Reshaping a nanobody against a bacterial HPt domain

The target, a bacterial HPt domain-containing protein: MNFKESAENLGLEEDEYLELIDLFVEVGKTDLDKLQSGIDDENAEEVAKAAHSLKGASGNLGLMEFFQIAKKIEEKGRNGQLEGTAEATRALKERLKAVAEFSRSA

The starting nanobody, numbered sequentially rather than by an antibody scheme: QVKLEESGGGLVQAGGSLRLSCAASGRTFSIRFMGWFRQTPGKERELVAAILSRSGATHYADSVKGRFTISRDNAKSTVYLQMNSLKPEDTAVYYCAAKVLRSDGFYWGPGTQVTVSS

Backbone model:
Amino acid sequence: MNFKESAENLGLEEDEYLELIDLFVEVGKTDLDKLQSGIDDENAEEVAKAAHSLKGASGNLGLMEFFQIAKKIEEKGRNGQLEGTAEATRALKERLKAVAEFSRSA
Amino acid sequence: QVKLEESGGGLVQAGGSLRLSCAASGRTFSIRFMGWFRQTPGKERELVAAILSRSGATHYADSVKGRFTISRDNAKSTVYLQMNSLKPEDTAVYYCAAKVLRSDGFYWGPGTQVTVSS
Repeated sequence: MNFKESAENLGLEEDEYLELIDLFVEVGKTDLDKLQSGIDDENAEEVAKAAHSLKGASGNLGLMEFFQIAKKIEEKGRNGQLEGTAEATRALKERLKAVAEFSRSA
Repeated sequence: QVKLEESGGGLVQAGGSLRLSCAASGRTFSIRFMGWFRQTPGKERELVAAILSRSGATHYADSVKGRFTISRDNAKSTVYLQMNSLKPEDTAVYYCAAKVLRSDGFYWGPGTQVTVSS
């Protein structure tokens, strides 16, 4: 993760970018809970909806690995194919923790 | 450190309005964003609205979009939550929160009860 480079690519000062990252972490916790609930309930529509939100937020911040995982979960949800989405969701939870830890040390 | 004090809660009928205020004091220069969470018994706190300190950009939970407005007065280090078209499901304790630089948590106010009767 290179927050200075990501901020420059978006035309933002680093501290402006870090504000957005901190908000992303908090909103992301909520969206990941919704995503997990959708998986637990076998509700593909809810899975796609929560993943769509995570994809959009991460894409806007240049968090491309997060974006690609969320995009794959969204596609699976839209197709009613939930195999593998629980593992992908765990990967997103781990990446969100890493984003939060990196922001604290910045 | 940062101290937060909320006001403006109370009892209101469905369809009504309330305005919450939260004044921050102490090392307020370190605040990255301020916002409002709410909590009902037996559930975790839910982010309702946030406003970023530098950009002034706002975020809202889907359940309150179009009904709630967060705003700020940076000179007073105060944020406001205008709550319109209130529904019984908005009933909760509302907490002001501040996320500060290089922290893994929030500073919290003591909370203010909002009760929306049908």

Every structure and binding outcome here is computed, and none is measured.

What would you predict Ser53Gly does to target engagement? It probably weakens it. Ser53, in the binder's CDR2, makes a backbone hydrogen bond to target Glu19, and the mutant has no reliable modelled pose. Glycine could still make that bond, so the cost may come from a floppier loop. We keep the starting design.

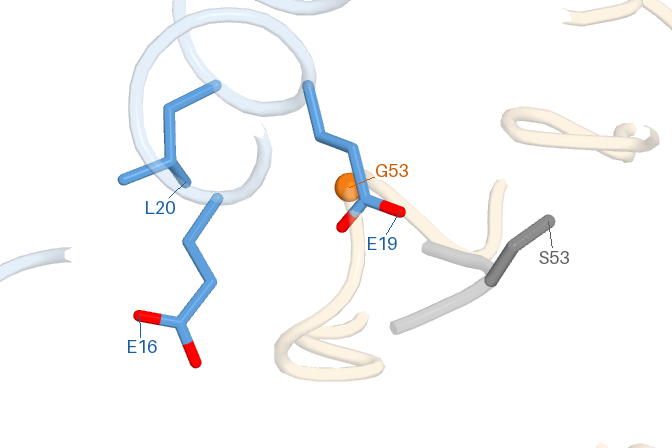
Ser53Gly overlaid on the earlier pose near target Glu16, Glu19 and Leu20, with the old side chain gray, the new orange and target residues blue. Only one of the repeated predictions is pictured each time, with dashes for its possible hydrogen bonds; the text follows the consensus of the predictions, so the two can differ.

After Arg32Tyr + Leu52Glu, how well does the nanobody bind? Probably far less well. In CDR1, Arg32 lies against target Leu18 and Glu19, forms a salt bridge with Asp22 and hydrogen-bonds to the target's Ser103. In CDR2, Leu52 rests on target Glu19, Leu20 and Leu23. The mutant cannot be placed with confidence. Removing a positive charge and adding a negative one beside an acidic helix could each hurt.

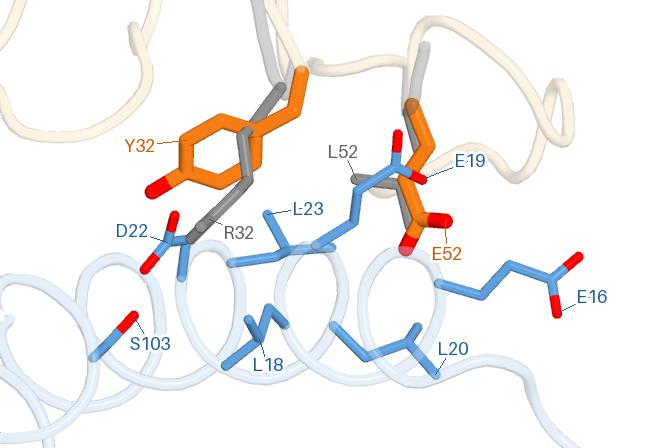
Arg32Tyr + Leu52Glu overlaid on the earlier pose near target Leu18, Glu19, Leu20, Asp22 and Leu23.

Can you tell me whether Phe33Trp + Ser103Asp improves affinity? No, predicted affinity drops. Phe33 in CDR1 sits on target Asp22 and Leu23, while the binder's Ser103, in CDR3, only grazes target Arg104. No dependable pose emerges. Tryptophan may be too bulky, or aspartate may upset CDR3.

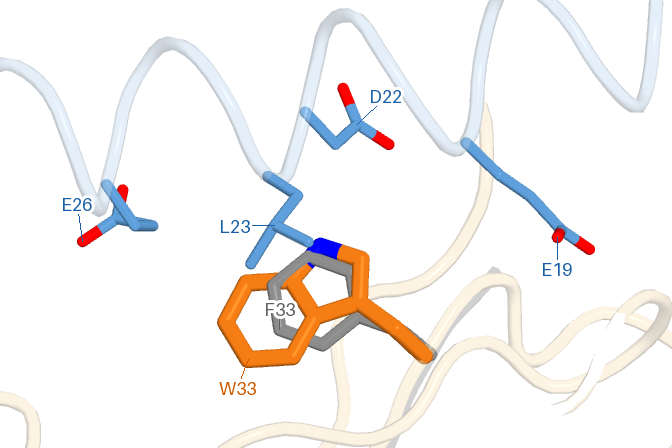
Phe33Trp beside target Glu19, Asp22, Leu23 and Glu26.

Would the Arg32Leu + Ser103Gly mutant bind less well than the best design so far? Yes, less well, by prediction, and its pose is uncertain. Leucine cannot reproduce Arg32's salt bridge to target Asp22 or its hydrogen bond to target Ser103. That is a plausible cause, although the glycine could also loosen CDR3.

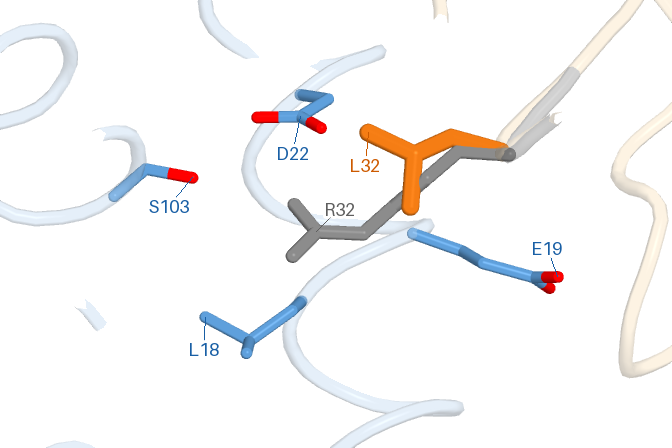
Arg32Leu overlaid on the earlier pose near target Leu18, Glu19, Asp22 and Ser103.

Does Phe33Tyr + Ser55Ala strengthen binding? Yes, predicted binding is far stronger. Tyr33 keeps the old ring's contacts with target Asp22 and Leu23, and its hydroxyl may suit the acidic surroundings. In CDR2, Ser55 hardly reached target Glu19, whereas Ala55 makes a backbone hydrogen bond to it and nestles against Glu16. Elsewhere in the binder, Arg54 leaves target Glu16 and framework Phe37 meets target Glu26. We cannot divide the credit here, and both mutations carry forward.

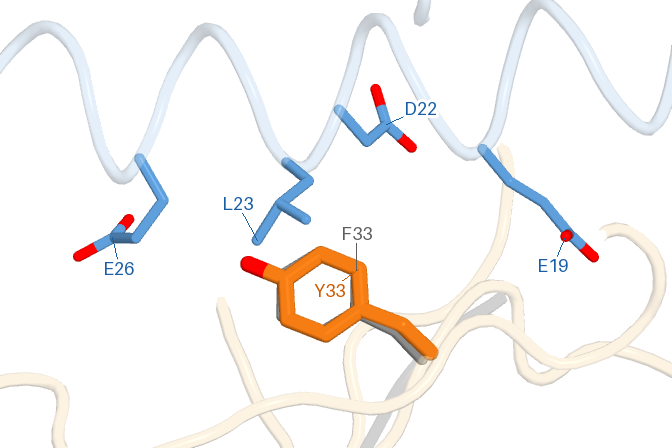
Phe33Tyr beside target Glu19, Asp22, Leu23 and Glu26.

What consequence would you predict for Arg54Lys + Phe106Ser? Probably weaker engagement. In CDR2, Lys54 preserves arginine's salt bridge to target Asp15 and backbone hydrogen bond to Glu19, shifts its packing from Glu19 to Glu16, and adds a bridge to Glu13. But in CDR3, Ser106 loses the contact Phe106 made with target Glu26, and binder Ser53 loses its bond to target Glu19. These losses may outweigh the extra bridge.

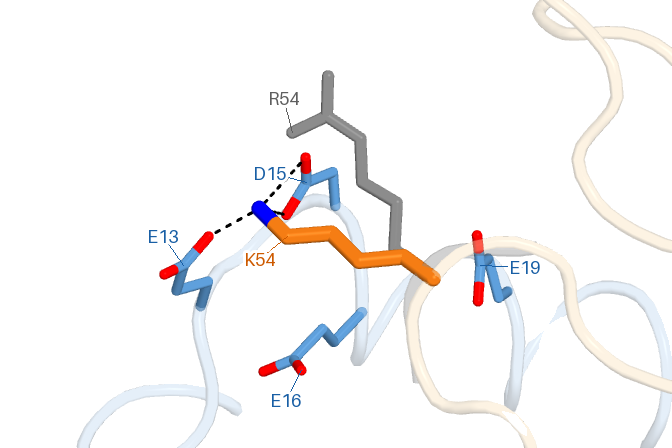
Arg54Lys beside target Glu13, Asp15, Glu16 and Glu19.

How well does the nanobody bind after Arg54Ser + Phe106Leu? Probably far less well, with no trustworthy pose. Serine has neither the reach nor the charge to pair with target Asp15, and leucine removes the flat ring that lay against target Glu26. Either loss could matter.

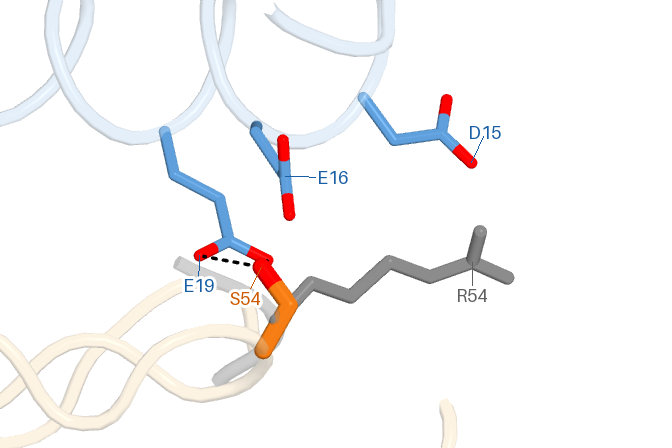
Arg54Ser beside target Asp15, Glu16 and Glu19.

Could you say whether Ser53Lys + Asp104Val improves affinity? No, predicted affinity falls sharply, and the pose is unresolved. The binder's Asp104, in CDR3, lies against target Arg104 and forms a salt bridge that valine cannot. Lysine sounds attractive near target Glu19, but Ser53 bonded through its backbone, and a long side chain may disturb that arrangement.

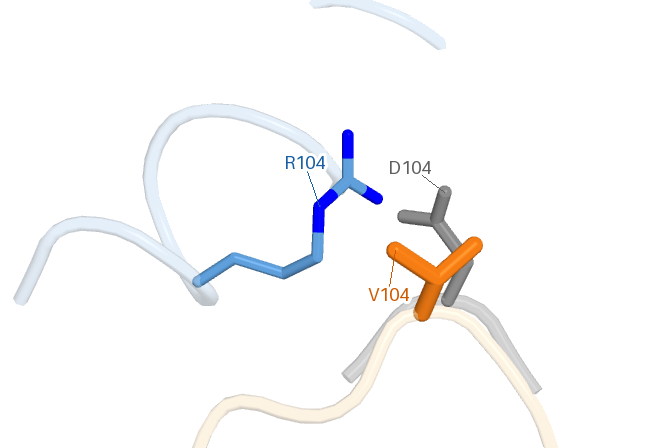
Binder Asp104Val beside target Arg104.

Would Arg54Ser + Phe106Arg bind less well than the best design so far? Yes, it is expected to bind far less well, and it has no convincing pose. Arg106 might in principle pair with target Glu26, but it does not make up for losing both the ring and Arg54's bridge to target Asp15. Both mutants containing Ser54 fare badly, which casts suspicion on it without isolating it.

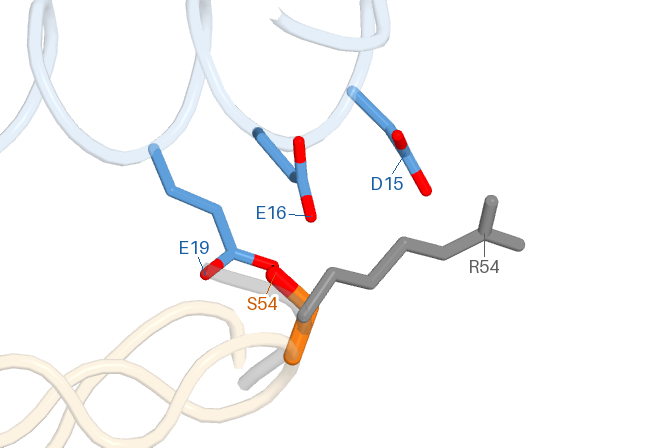
Arg54Ser with target Asp15, Glu16 and Glu19.

Does Ser103Glu strengthen binding? No, predicted binding gets much weaker, and no clear pose remains. The binder's Ser103 only brushes target Arg104, so the contacts do not explain this. Perhaps serine supports the shape of CDR3, which would also fit the mutants carrying aspartate or glycine here.

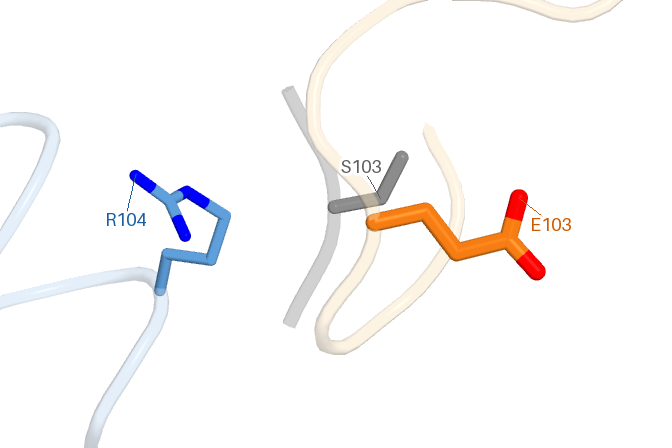
Binder Ser103Glu beside target Arg104.

What do you predict for Leu52Ile + Asp104Glu? Probably far weaker engagement, with the pose in doubt. Both mutations preserve chemistry but alter shape. Isoleucine branches nearer the backbone and may fit poorly against target Glu19, Leu20 and Leu23, while the longer glutamate may misplace the charge that paired with target Arg104.

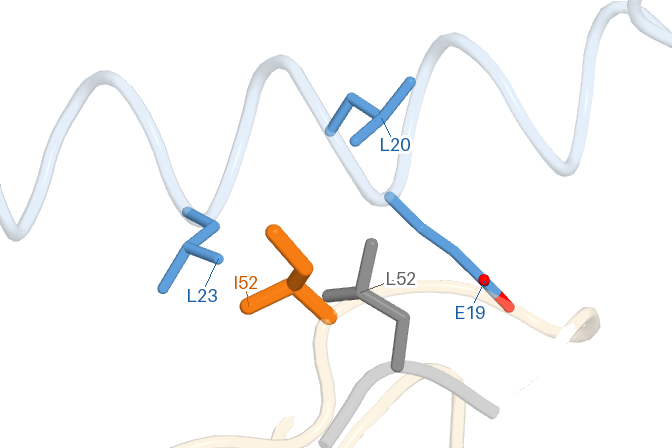
Leu52Ile overlaid on the earlier pose near target Glu19, Leu20 and Leu23.

After Phe106His, how well does the nanobody bind? Probably far better. His106 lies against target Glu26 just as Phe106 did, so the contacts alone do not explain the gain. A polar ring plausibly suits a carboxylate neighbor better than a wholly nonpolar one, while keeping a flat shape that serine, leucine and arginine lack. His106 joins the best design so far.

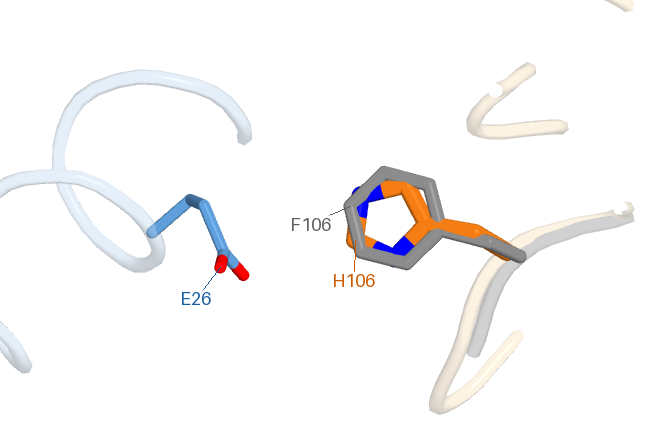
Phe106His beside target Glu26.

Can you tell me whether Lys99Leu improves affinity? No, predicted affinity drops steeply. Leu99, in CDR3, still touches target Asp22 as Lys99 did, but it carries no positive charge. Meanwhile binder Arg32 loses its packing on target Asp22 and its hydrogen bond to target Ser103, and binder Asp104 loses its packing on target Arg104. Lysine seems both to complement the acid and to help position its neighbors.

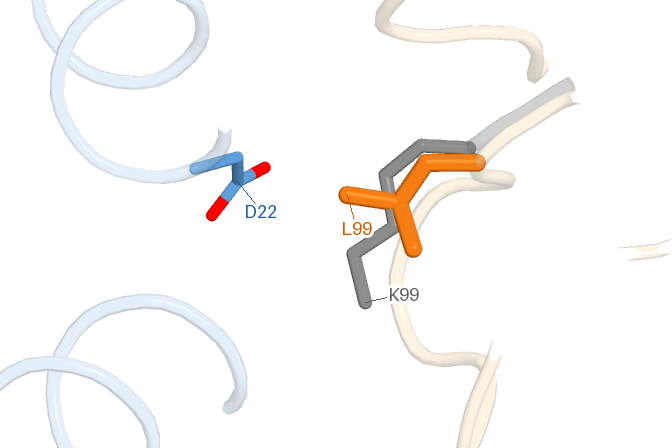
Lys99Leu beside target Asp22.

Would Ala50Ser + Arg102Leu bind less well than the best design so far? Yes, far less well in the prediction, which yields no secure pose. Arg102 in CDR3 hydrogen-bonds to the backbone of target Ala106, something a leucine side chain cannot do. Ala50 in CDR2 just skims target Leu23, where a polar serine may also be unwelcome.

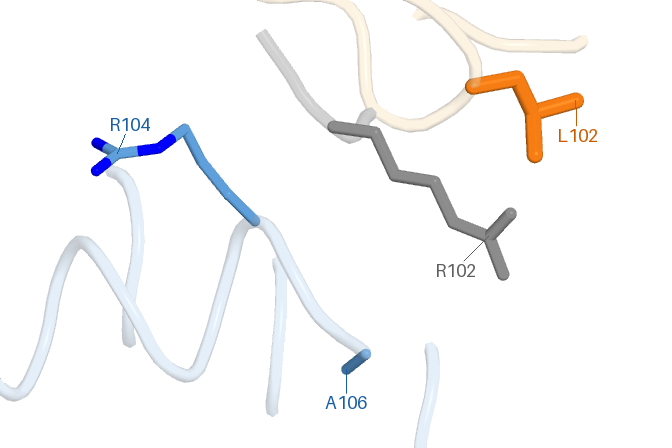
Arg102Leu overlaid on the earlier pose near target Arg104 and Ala106.

Does Ala55Leu + Ala57Ser strengthen binding? Yes, predicted binding is stronger. Leu55 retains alanine's contact with target Glu16 and backbone hydrogen bond to Glu19, and it also reaches Leu20. Position 57, also in CDR2, has no lasting target contact before or after. The new leucine-to-leucine packing is the likelier explanation, though it is not tested alone. Both mutations carry forward.

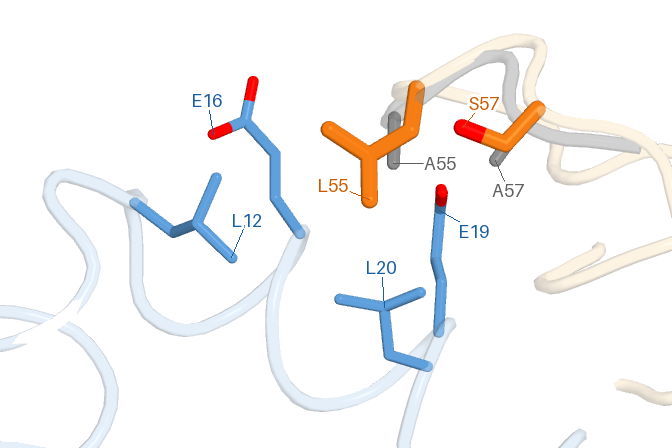
Ala55Leu + Ala57Ser beside target Leu12, Glu16, Glu19 and Leu20.

What would you predict Tyr33Ile + Ala50Val does to engagement? It probably weakens it greatly, leaving no reliable pose. Isoleucine takes away the ring that covers target Asp22 and Leu23, and valine adds bulk where Ala50 only just meets Leu23. Poor fit at either position could be responsible.

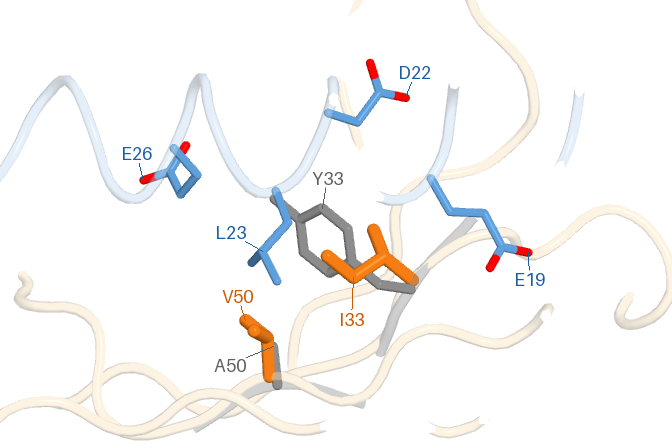
Tyr33Ile + Ala50Val overlaid on the earlier pose near target Glu19, Asp22, Leu23 and Glu26.

How well does the nanobody bind after Tyr33Phe? Probably less well. Phe33 keeps the contacts with target Asp22 and Leu23 and adds Glu26, while binder His106 trades its packing on Glu26 for a hydrogen bond. This reversal isolates the tyrosine hydroxyl and shows that the predictions favor it in this design, although the contacts do not make clear why. Tyr33 stays.

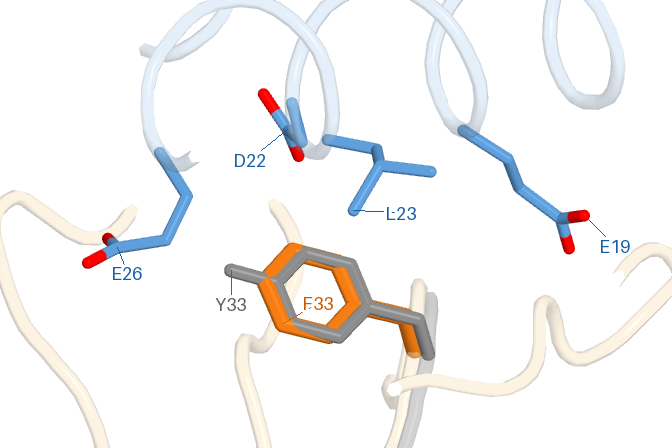
Tyr33Phe beside target Glu19, Asp22, Leu23 and Glu26.

Could you say whether His59Tyr + Asp104Asn improves affinity? No, predicted affinity is about steady. In CDR2, Tyr59 covers target Leu23 and Val27 as histidine did. Asn104 stays against target Arg104, with a hydrogen bond replacing the salt bridge. Both mutations may be tolerated, or their effects may cancel. Neither is kept.

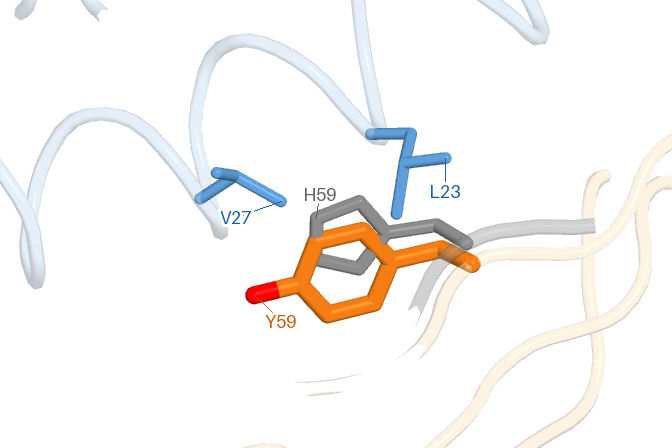
His59Tyr beside target Leu23 and Val27.

The best design overall carries Phe33Tyr + Ser55Leu + Ala57Ser + Phe106His. It has a confidently modelled interface and is predicted to bind far better than the start.

Its sequence: QVKLEESGGGLVQAGGSLRLSCAASGRTFSIRYMGWFRQTPGKERELVAAILSRLGSTHYADSVKGRFTISRDNAKSTVYLQMNSLKPEDTAVYYCAAKVLRSDGHYWGPGTQVTVSS

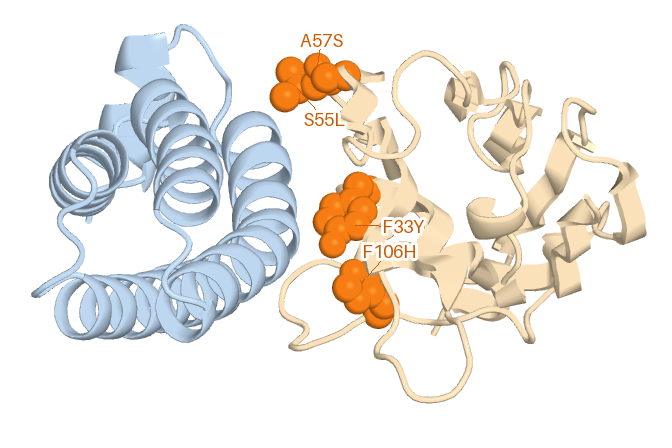
The final complex, with the target pale blue, the binder pale orange and side chains that differ from the start as orange spheres.

So what does this target want from a binder? The predictions favor covering its helix from Asp15 to Val27, pairing positive charges with the acids and hydrophobic side chains with the leucines. On the binder, that means Arg32 and Lys99 at target Asp22, and a positive residue at 54, preferably arginine, for target Asp15. It also means leucines at 52 and 55 against target Leu20, and CDR2 backbone hydrogen bonds to target Glu19.

The predictions also favor rings with polar groups: Tyr33 over target Asp22 and Leu23, His106 against Glu26, and histidine or perhaps tyrosine at 59 over Leu23 and Val27. Near the target's C-terminus, they favor binder Arg102 for the backbone of Ala106, and aspartate or perhaps asparagine at binder position 104 for the target's Arg104.

They disfavor glycine at binder position 53, leucine at 99 and glutamate at 103. With less certainty, because these mutations came in pairs, they disfavor removing the arginines, losing the rings at 33 and 106, or replacing Ala50 or Leu52. Even a binder residue with only a glancing contact, such as Ser103, may need to stay as it is.